User: The target is a putative 4-hydroxy-4-methyl-2-oxoglutarate aldolase from Microbacterium.

Target sequence: MDRLGSPDAGISTVWPGARLVGTALTVLTAAGDNQIVHAALDVAKPGEIIVINGFGDRTRALIGDLIAERALSLGIAGFVIDGCVRDAEAIEEVGMPVFARGVTPAGPYKNGPGEIGGPVAIGGVAVTTGDVVIGDADGIAFIPRSRLEVVAALAERKLADEAAKRAQIRDGAR

Starting binder: MSFKFSEEEKEKIYKKAYELFMKYGSKEGLKKFKEELEKILSKEAYEYLKELFKEENEDGQEEFFLLKAMYPVAKRELEQ

Co-folded model of the target and the binder:
């Protein structure tokens, strides 16, 4: 995964076994504030991953079990949060994949401001809406949207490479 | 002339990789993915693919698996 854009090691699974693959819907929120996260769920599409720059705030949770439950019902594929969450055990029972900087019991402010869809930084990595996000116990990777055609082509070529290797007797054999 | 997987075989490979990644993660998912390939491919297609895994170190095998798991997502986005 080192060849892919990876945030610093401070963002990891909230519960064991959380895994995600999807596309980013980027969210910028005020530190410790989740007003804009509710608005993001209003526009999120199935298969999207809500990627939140919360400025690494450790004092207040940006989501808990209720937001996770709503996101699951909407087909949201997960959350990646530069900030904290609460209700980790309940989030695990919901089954919503969540990656975050930590867990805190304190609830969020709800004042805004925020932005949906703009570029954000997550653990030192620039992320834009539409980037592919993949995550498991070993970490998170972001693949820029501008490289999606390359990723699709690599997947197709890598699948075919074995046959090509066997046919790779150079035509100059004589 | 080159061997070509049928579109149906490609779909089985991509779908299986996605499912196994989501259930087991990259490391255990890759292990199970290699076991499942023999079941979902023709013997001829499986034999061609098996040589890839002999020639790749563990990082290359994981990359192959992860590209297959990501492929359906990447392809859908290109169609937007």
């Amino acid at each position: 995964m080192d060849r892919l854009g990876s945030p610093d090691a401070g963002i990891s699974t909230v519960w064991p076994g959380a895994r995600l693959v999807g596309t980013a819907l980027t969210v910028l929120t005020a530190a410790g504030d989740n007003q804009i996260v509710h608005a993001a769920l209003d526009v999120a599409k199935p298969g999207e991953i809500i990627v939140i720059n919360g400025f690494g705030d450790r004092t207040r949770a940006l989501i808990g079990d209720l937001i996770a439950e709503r996101a699951l019902s909407l087909g949201i594929a997960g959350f990646v949060i530069d900030g904290c969450v609460r209700d980790a055990e309940a989030i695990e029972e919901v089954g919503m994949p969540v990656f975050a900087r930590g867990v805190t019991p304190a609830g969020p402010y709800k004042n805004g401001p925020g932005e949906i869809g703009g570029p954000v930084a997550i653990g030192g990595v620039a992320v834009t809406t539409g980037d592919v996000v993949i995550g498991d116990a070993d970490g998170i990777a972001f693949i820029p949207r501008s490289r999606l055609e390359v990723v699709a082509a690599l997947a197709e070529r890598k699948l075919a490479d074995e046959a090509a290797k066997r046919a790779q007797i150079r035509d100059g054999a004589r | 002339m080159s061997f070509k997987f049928s579109e149906e075989e490609k779909e089985k490979i991509y779908k299986k990789a996605y499912e196994l990644f989501m259930k087991y993660g990259s490391k255990e998912g890759l292990k199970k993915f290699k076991e499942e390939l023999e079941k979902i491919l023709s013997k001829e297609a499986y034999e061609y693919l098996k040589e890839l895994f002999k020639e790749e170190n563990e990082d290359g095998q994981e990359e192959f698996f992860l590209l297959k798991a990501m492929y359906p997502v990447a392809k859908r986005e290109l169609e937007q």

Advisor: Every structure and effect on binding here is computed from a prediction model's view of the interface, not measured.

User: What does F3H/L49I/E55D do to the binder?

Advisor: It is predicted to diminish binding greatly. Binder H3 gains only a glancing contact with target A163, I49 grazes target L159 as leucine did, and position 55 stays unengaged. Elsewhere, binder Y14 loses its hydrogen bond to target E156, but these changes hardly explain so large a drop.

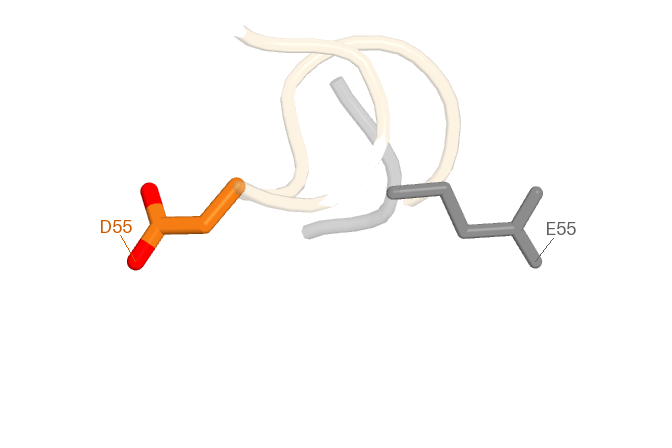
E55D, with the old binder laid onto the new pose, shows the old side chain in gray and the new in orange, with no target residue (otherwise blue) close enough to draw. The close-ups each come from a single predicted structure, whose polar contacts are dashed; the discussion ignores those that don't recur across predictions.

User: What about F21M/Y48N/L49H?

Advisor: This is far inferior by the score. In the incumbent, the best design so far, F21 rests against target V21, I134 and D136, Y48 meets target A163, and L49 brushes target L159. The variant cannot be placed reliably, possibly because it gives up two aromatic packing surfaces.

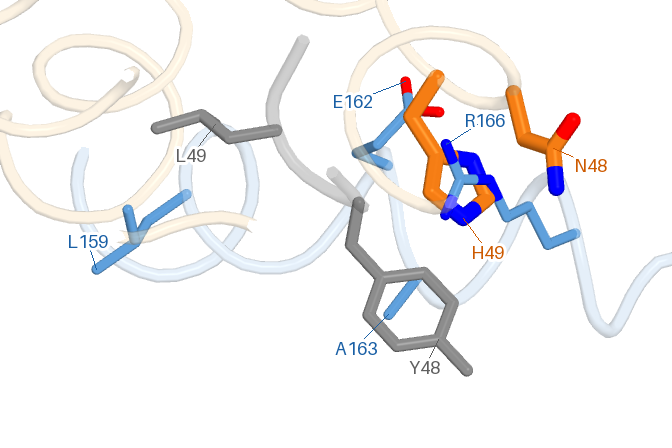
Y48N/L49H is overlaid on the earlier pose beside target L159, E162, A163 and R166.

User: And A69V/Y71H?

Advisor: The variant is predicted to bind much more weakly. In the incumbent's fourth helix, A69 grazes target V21, while Y71 lies against target A152, A155 and E156 and hydrogen bonds to E156. No dependable arrangement emerges afterward, so the contacts cannot assign blame.

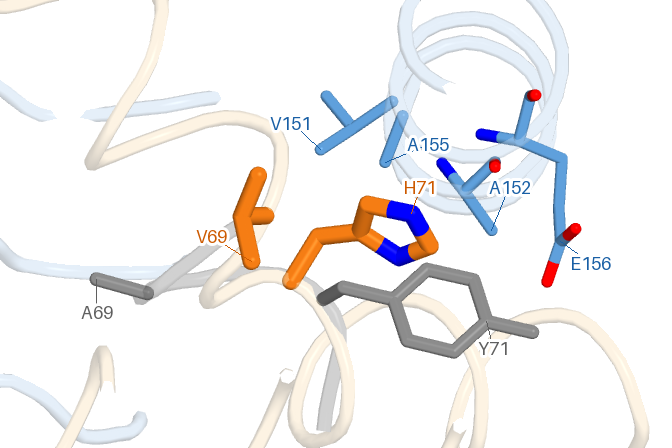
A69V/Y71H is overlaid on the earlier pose near target V151, A152, A155 and E156.

User: How does M1S/M22L/E58D fare?

Advisor: It is predicted to boost binding and becomes the incumbent. Binder M22, in the first helix, lay along target R19, L20 and V21; L22 keeps the L20 contact and makes a backbone hydrogen bond to R19. Binder Y14 gains packing with target L159, F21 with target G135, and K27 forms a salt bridge to target D138, while K10 and Y14 lose their polar links to target E156. Binder positions 1 and 58 make no lasting contact, so the less flexible leucine is a plausible cause, though it is not isolated.

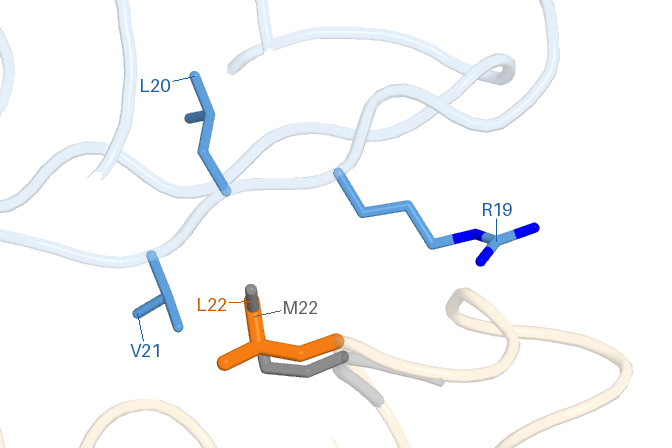
M22L is shown with target R19, L20 and V21.

User: What happens with K68L/Y71H?

Advisor: The pair is superior by the score and is carried forward. Binder K68 touched target A155 and L159 and hydrogen bonded to the A155 backbone; L68 keeps only the packing against L159, a natural hydrophobic match. Binder H71 preserves tyrosine's contacts, hydrogen bond included. Binder M70 also gains target V151, A74 gains target L148, and Y48 shifts from target A163 to A164. Y71H appeared in a losing pair earlier, so its context seems to matter.

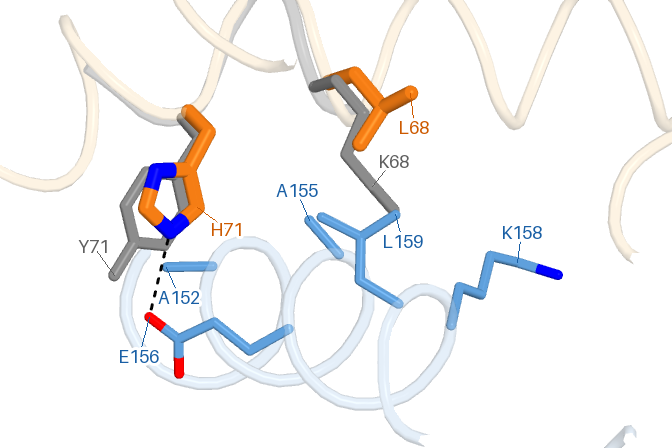
K68L/Y71H is shown with target A152, A155, E156, K158 and L159.

User: What does Y14F/L68V do?

Advisor: Weaker binding is predicted. Binder F14 keeps tyrosine's contact with target L159 and adds E156, but V68 loses L159 and only skims target A155. Valine may be too short to reach that leucine.

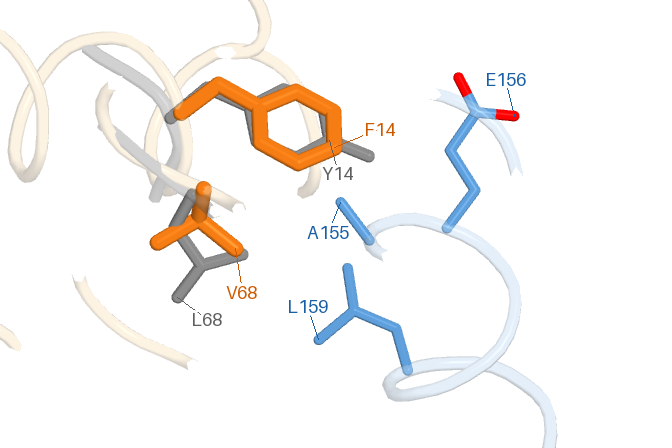
Y14F/L68V appears beside target A155, E156 and L159.

User: And the step L52S/E55D?

Advisor: The score is essentially unchanged, and the incumbent stays. In the binder's third helix, S52 meets target E162, replacing leucine's faint contacts with target K158, L159 and A164. Binder E55 was scarcely engaged, whereas D55 forms salt bridges with target K165 and R166 but sits near the negative E162. That repulsion, and binder Y48 losing target A164, may cancel the gains.

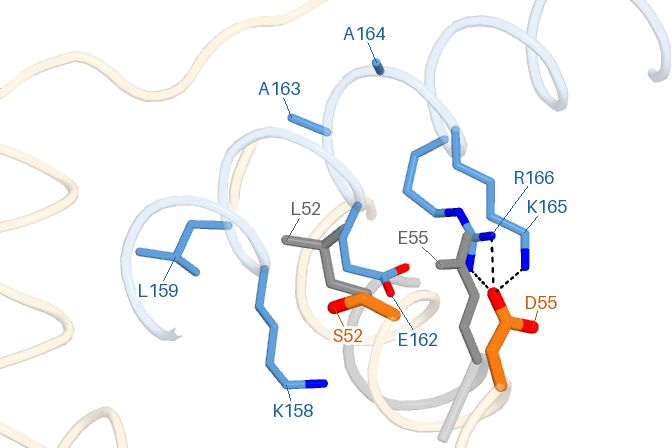
L52S/E55D is shown with target K158, L159 and E162 through R166.

User: How about Y14A/K75P?

Advisor: It is predicted to diminish binding sharply. The replacements remove binder Y14's ring from target L159 and K75's salt bridge with target E156, and the variant has no trustworthy placement. Proline may also disrupt the fourth helix.

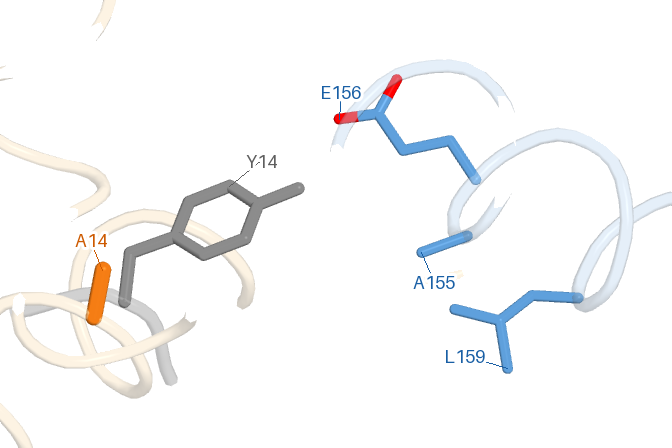
Y14A is shown with target A155, E156 and L159.

User: What comes of S26A/K27R?

Advisor: By the score it is greatly inferior. In the binder's second helix, S26 hydrogen bonds to target D136 through both backbone and side chain; alanine keeps only the backbone bond. Binder R27 loses lysine's salt bridge to target D138 despite keeping the charge, and the binder docks differently. These links to the acidic patch may help set its orientation.

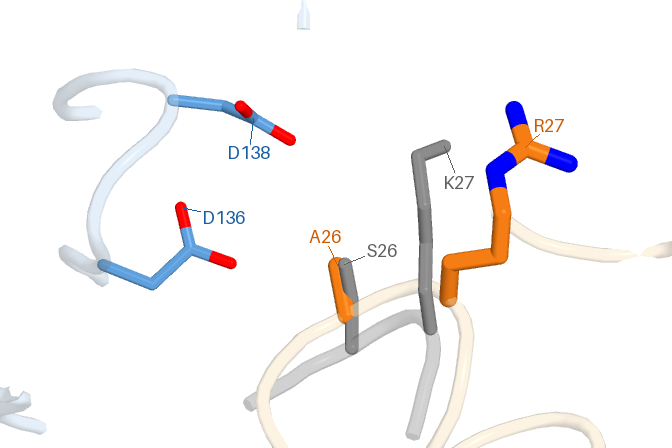
S26A/K27R appears with target D136 and D138.

User: And F21A/L68F?

Advisor: This design is predicted to bind far more weakly. Binder F21 covered target V21, I134, G135 and D136, and alanine holds none of them. Binder S26 loses both bonds to D136, and Y48 loses target A164. Since F68 still meets target L159 and adds K158, the missing ring at binder position 21 is the likelier cause.

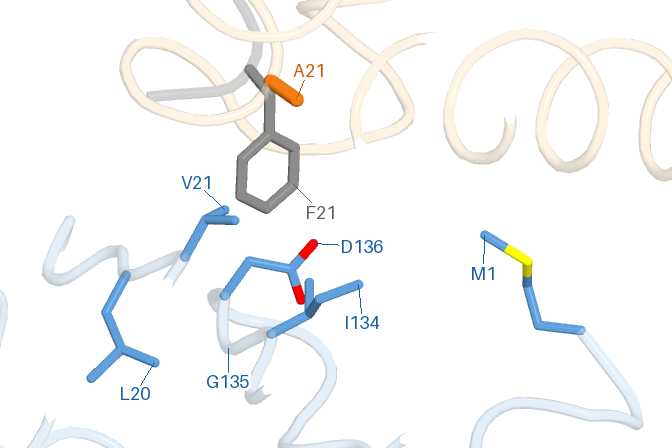
F21A is shown with target M1, L20, V21, I134, G135 and D136.

User: What about K10L/S26M/E77R?

Advisor: It is heavily inferior by the score. Binder E77 nestled among target T23, G130, R145 and L148, with a salt bridge and backbone hydrogen bond to R145. R77 instead pairs with target E156 in a changed orientation, plausibly because R145 repels it. Binder M26 also lacks serine's side-chain bond to target D136, while position 10 keeps touching target L159.

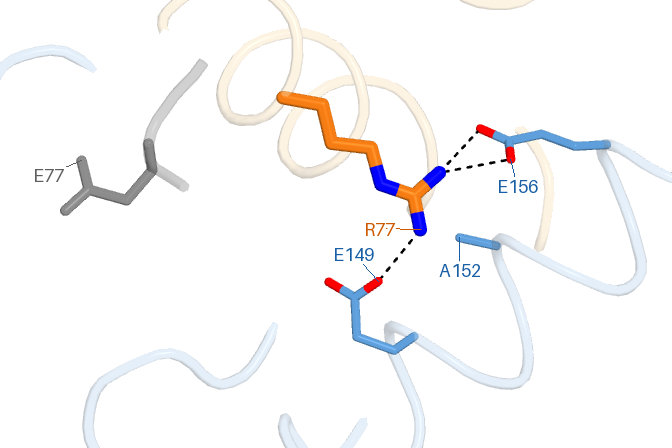
E77R is shown near target E149, A152 and E156, with the old binder laid onto the new pose.

User: How does I40V/A69V do?

Advisor: The design is predicted to bind more tightly and becomes the incumbent. Where binder A69 merely grazed target V21, V69 presses against V21 and I134, perhaps filling this hydrophobic strand surface better. Binder K75 gains target A152, while L66, M70 and V73 lose packing with target I134, V151 and V21, respectively. Binder position 40 has no stable target contact either way, but could contribute through the fold. V69 and H71, unfavorable together in the starting design, now coexist.

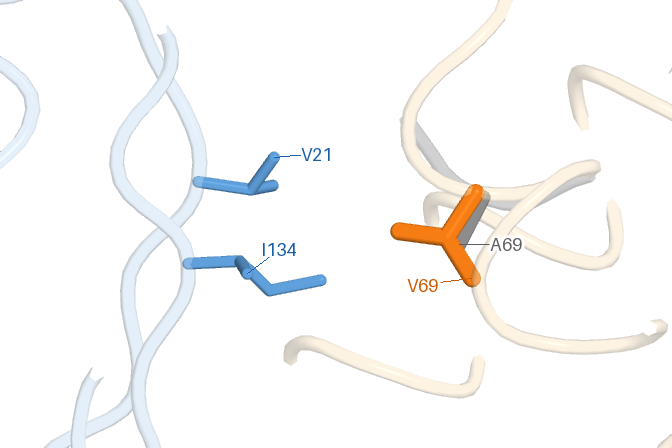
A69V is shown with target V21 and I134.

User: What does L66P/L78V do?

Advisor: It is predicted to diminish binding severely. Binder L66 only brushed target M1 and I134, while L78 leaned on target L148 and E149. The variant's position is uncertain; proline probably distorts the fourth helix, and valine offers less reach.

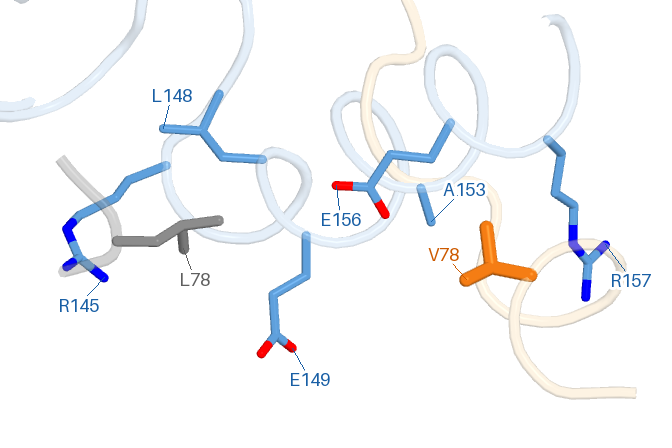
L78V is overlaid on the earlier pose among target residues including R145, L148 and E149.

User: And K23D/E55F?

Advisor: Much weaker binding is predicted, with no reliable docking. Binder K23 made a backbone hydrogen bond to target R19, which aspartate could in principle keep, and E55 had no persistent partner. The contacts do not explain this result.

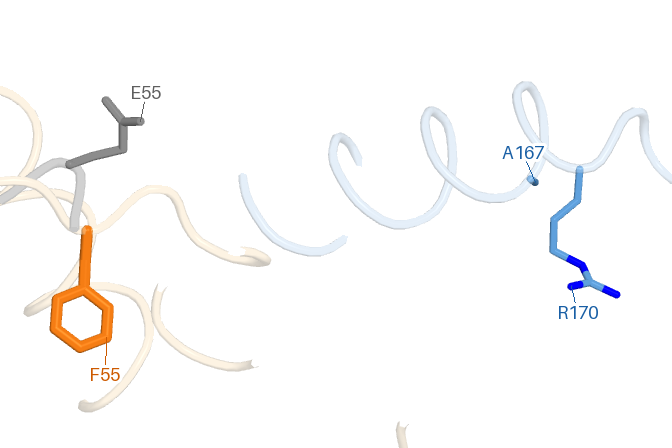
E55F is shown with target A167 and R170.

User: What happens with G25Y/K27Y?

Advisor: This step is far inferior by the score. Binder G25, in a loop, lightly touched target R19 and D136, and K27 skimmed target D138. The variant finds no convincing fit, perhaps because two bulky rings crowd this turn or the loop needs glycine's flexibility.

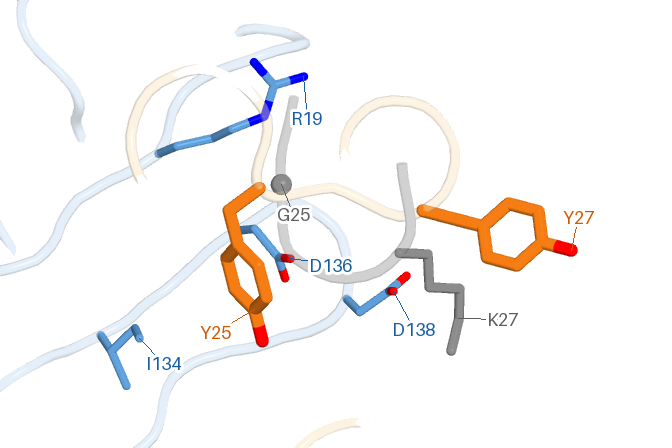
G25Y/K27Y is overlaid on the earlier pose beside target R19, I134, D136 and D138.

User: How about V69A/H71Y?

Advisor: Predicted binding stays level, so the incumbent remains. Binder A69 gives up valine's packing with target V21 and I134, but V73 and L66 regain those contacts, which may compensate. Binder Y71 matches histidine's contacts with target A152, A155 and E156. Reverting both costs little, which cautions against crediting either for the earlier gains.

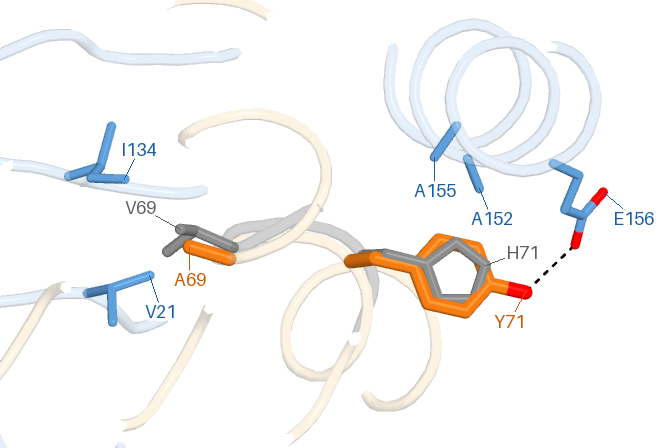
V69A/H71Y is shown with target V21, I134, A152, A155 and E156.

User: And G25Y/S26I?

Advisor: It is predicted to diminish binding greatly, and no dependable complex emerges. Isoleucine lacks the hydroxyl that binder S26 offers target D136, and tyrosine again replaces the glycine beside target R19. Either could be responsible.

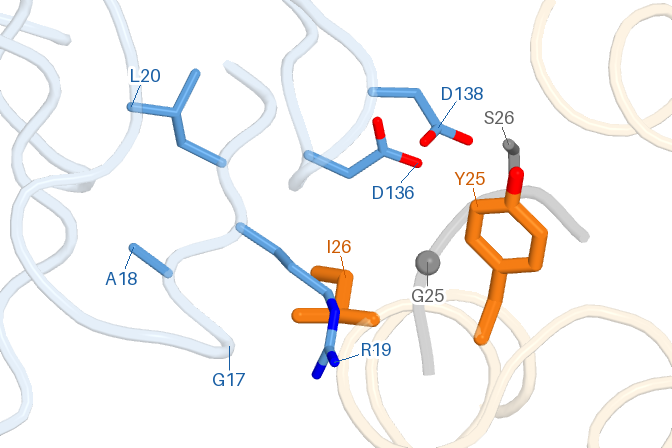
G25Y/S26I is overlaid on the earlier pose near target G17 through L20, D136 and D138.

User: Which design is best overall, and what does this target want?

Advisor: The best carries M1S/M22L/I40V/E58D/K68L/A69V/Y71H. It is far superior to the start by the score, and its interface is confidently predicted.

Its sequence: SSFKFSEEEKEKIYKKAYELFLKYGSKEGLKKFKEELEKVLSKEAYEYLKELFKEENDDGQEEFFLLLVMHPVAKRELEQ

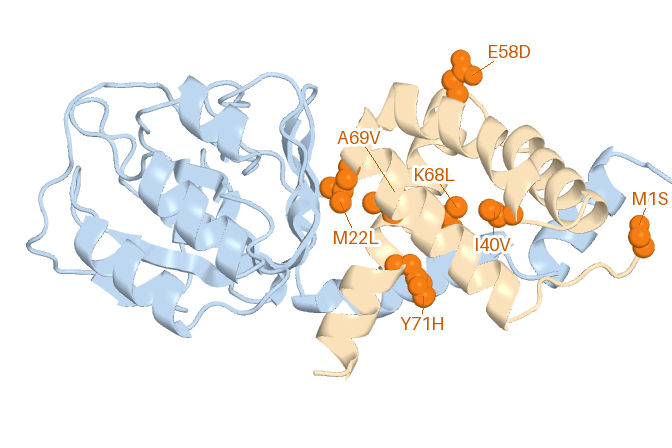
The whole final complex shows the target in pale blue and the binder in pale orange, with side chains that differ from the start as orange spheres.

The predictions favor hydrophobic cover on two surfaces. The target strands bearing L20, V21 and I134 take an aromatic ring at binder position 21, leucine at 22 and a small nonpolar residue at 69. On the target's helical surface, L159 takes binder Y14 and L68, and L148 takes binder L78. Histidine or tyrosine at binder position 71 supplies both packing and a hydrogen bond to target E156.

Around these, the favored designs keep polar partners: binder S26 for target D136, K75 for target E156, and E77 for target R145. Because replacements always came in groups, individual roles remain inferences. The predictions disfavor stripping the aromatic rings, shortening L68, reversing the charge at 77, losing the hydroxyl at 26, crowding the turn at G25, and putting proline in the binder's fourth helix.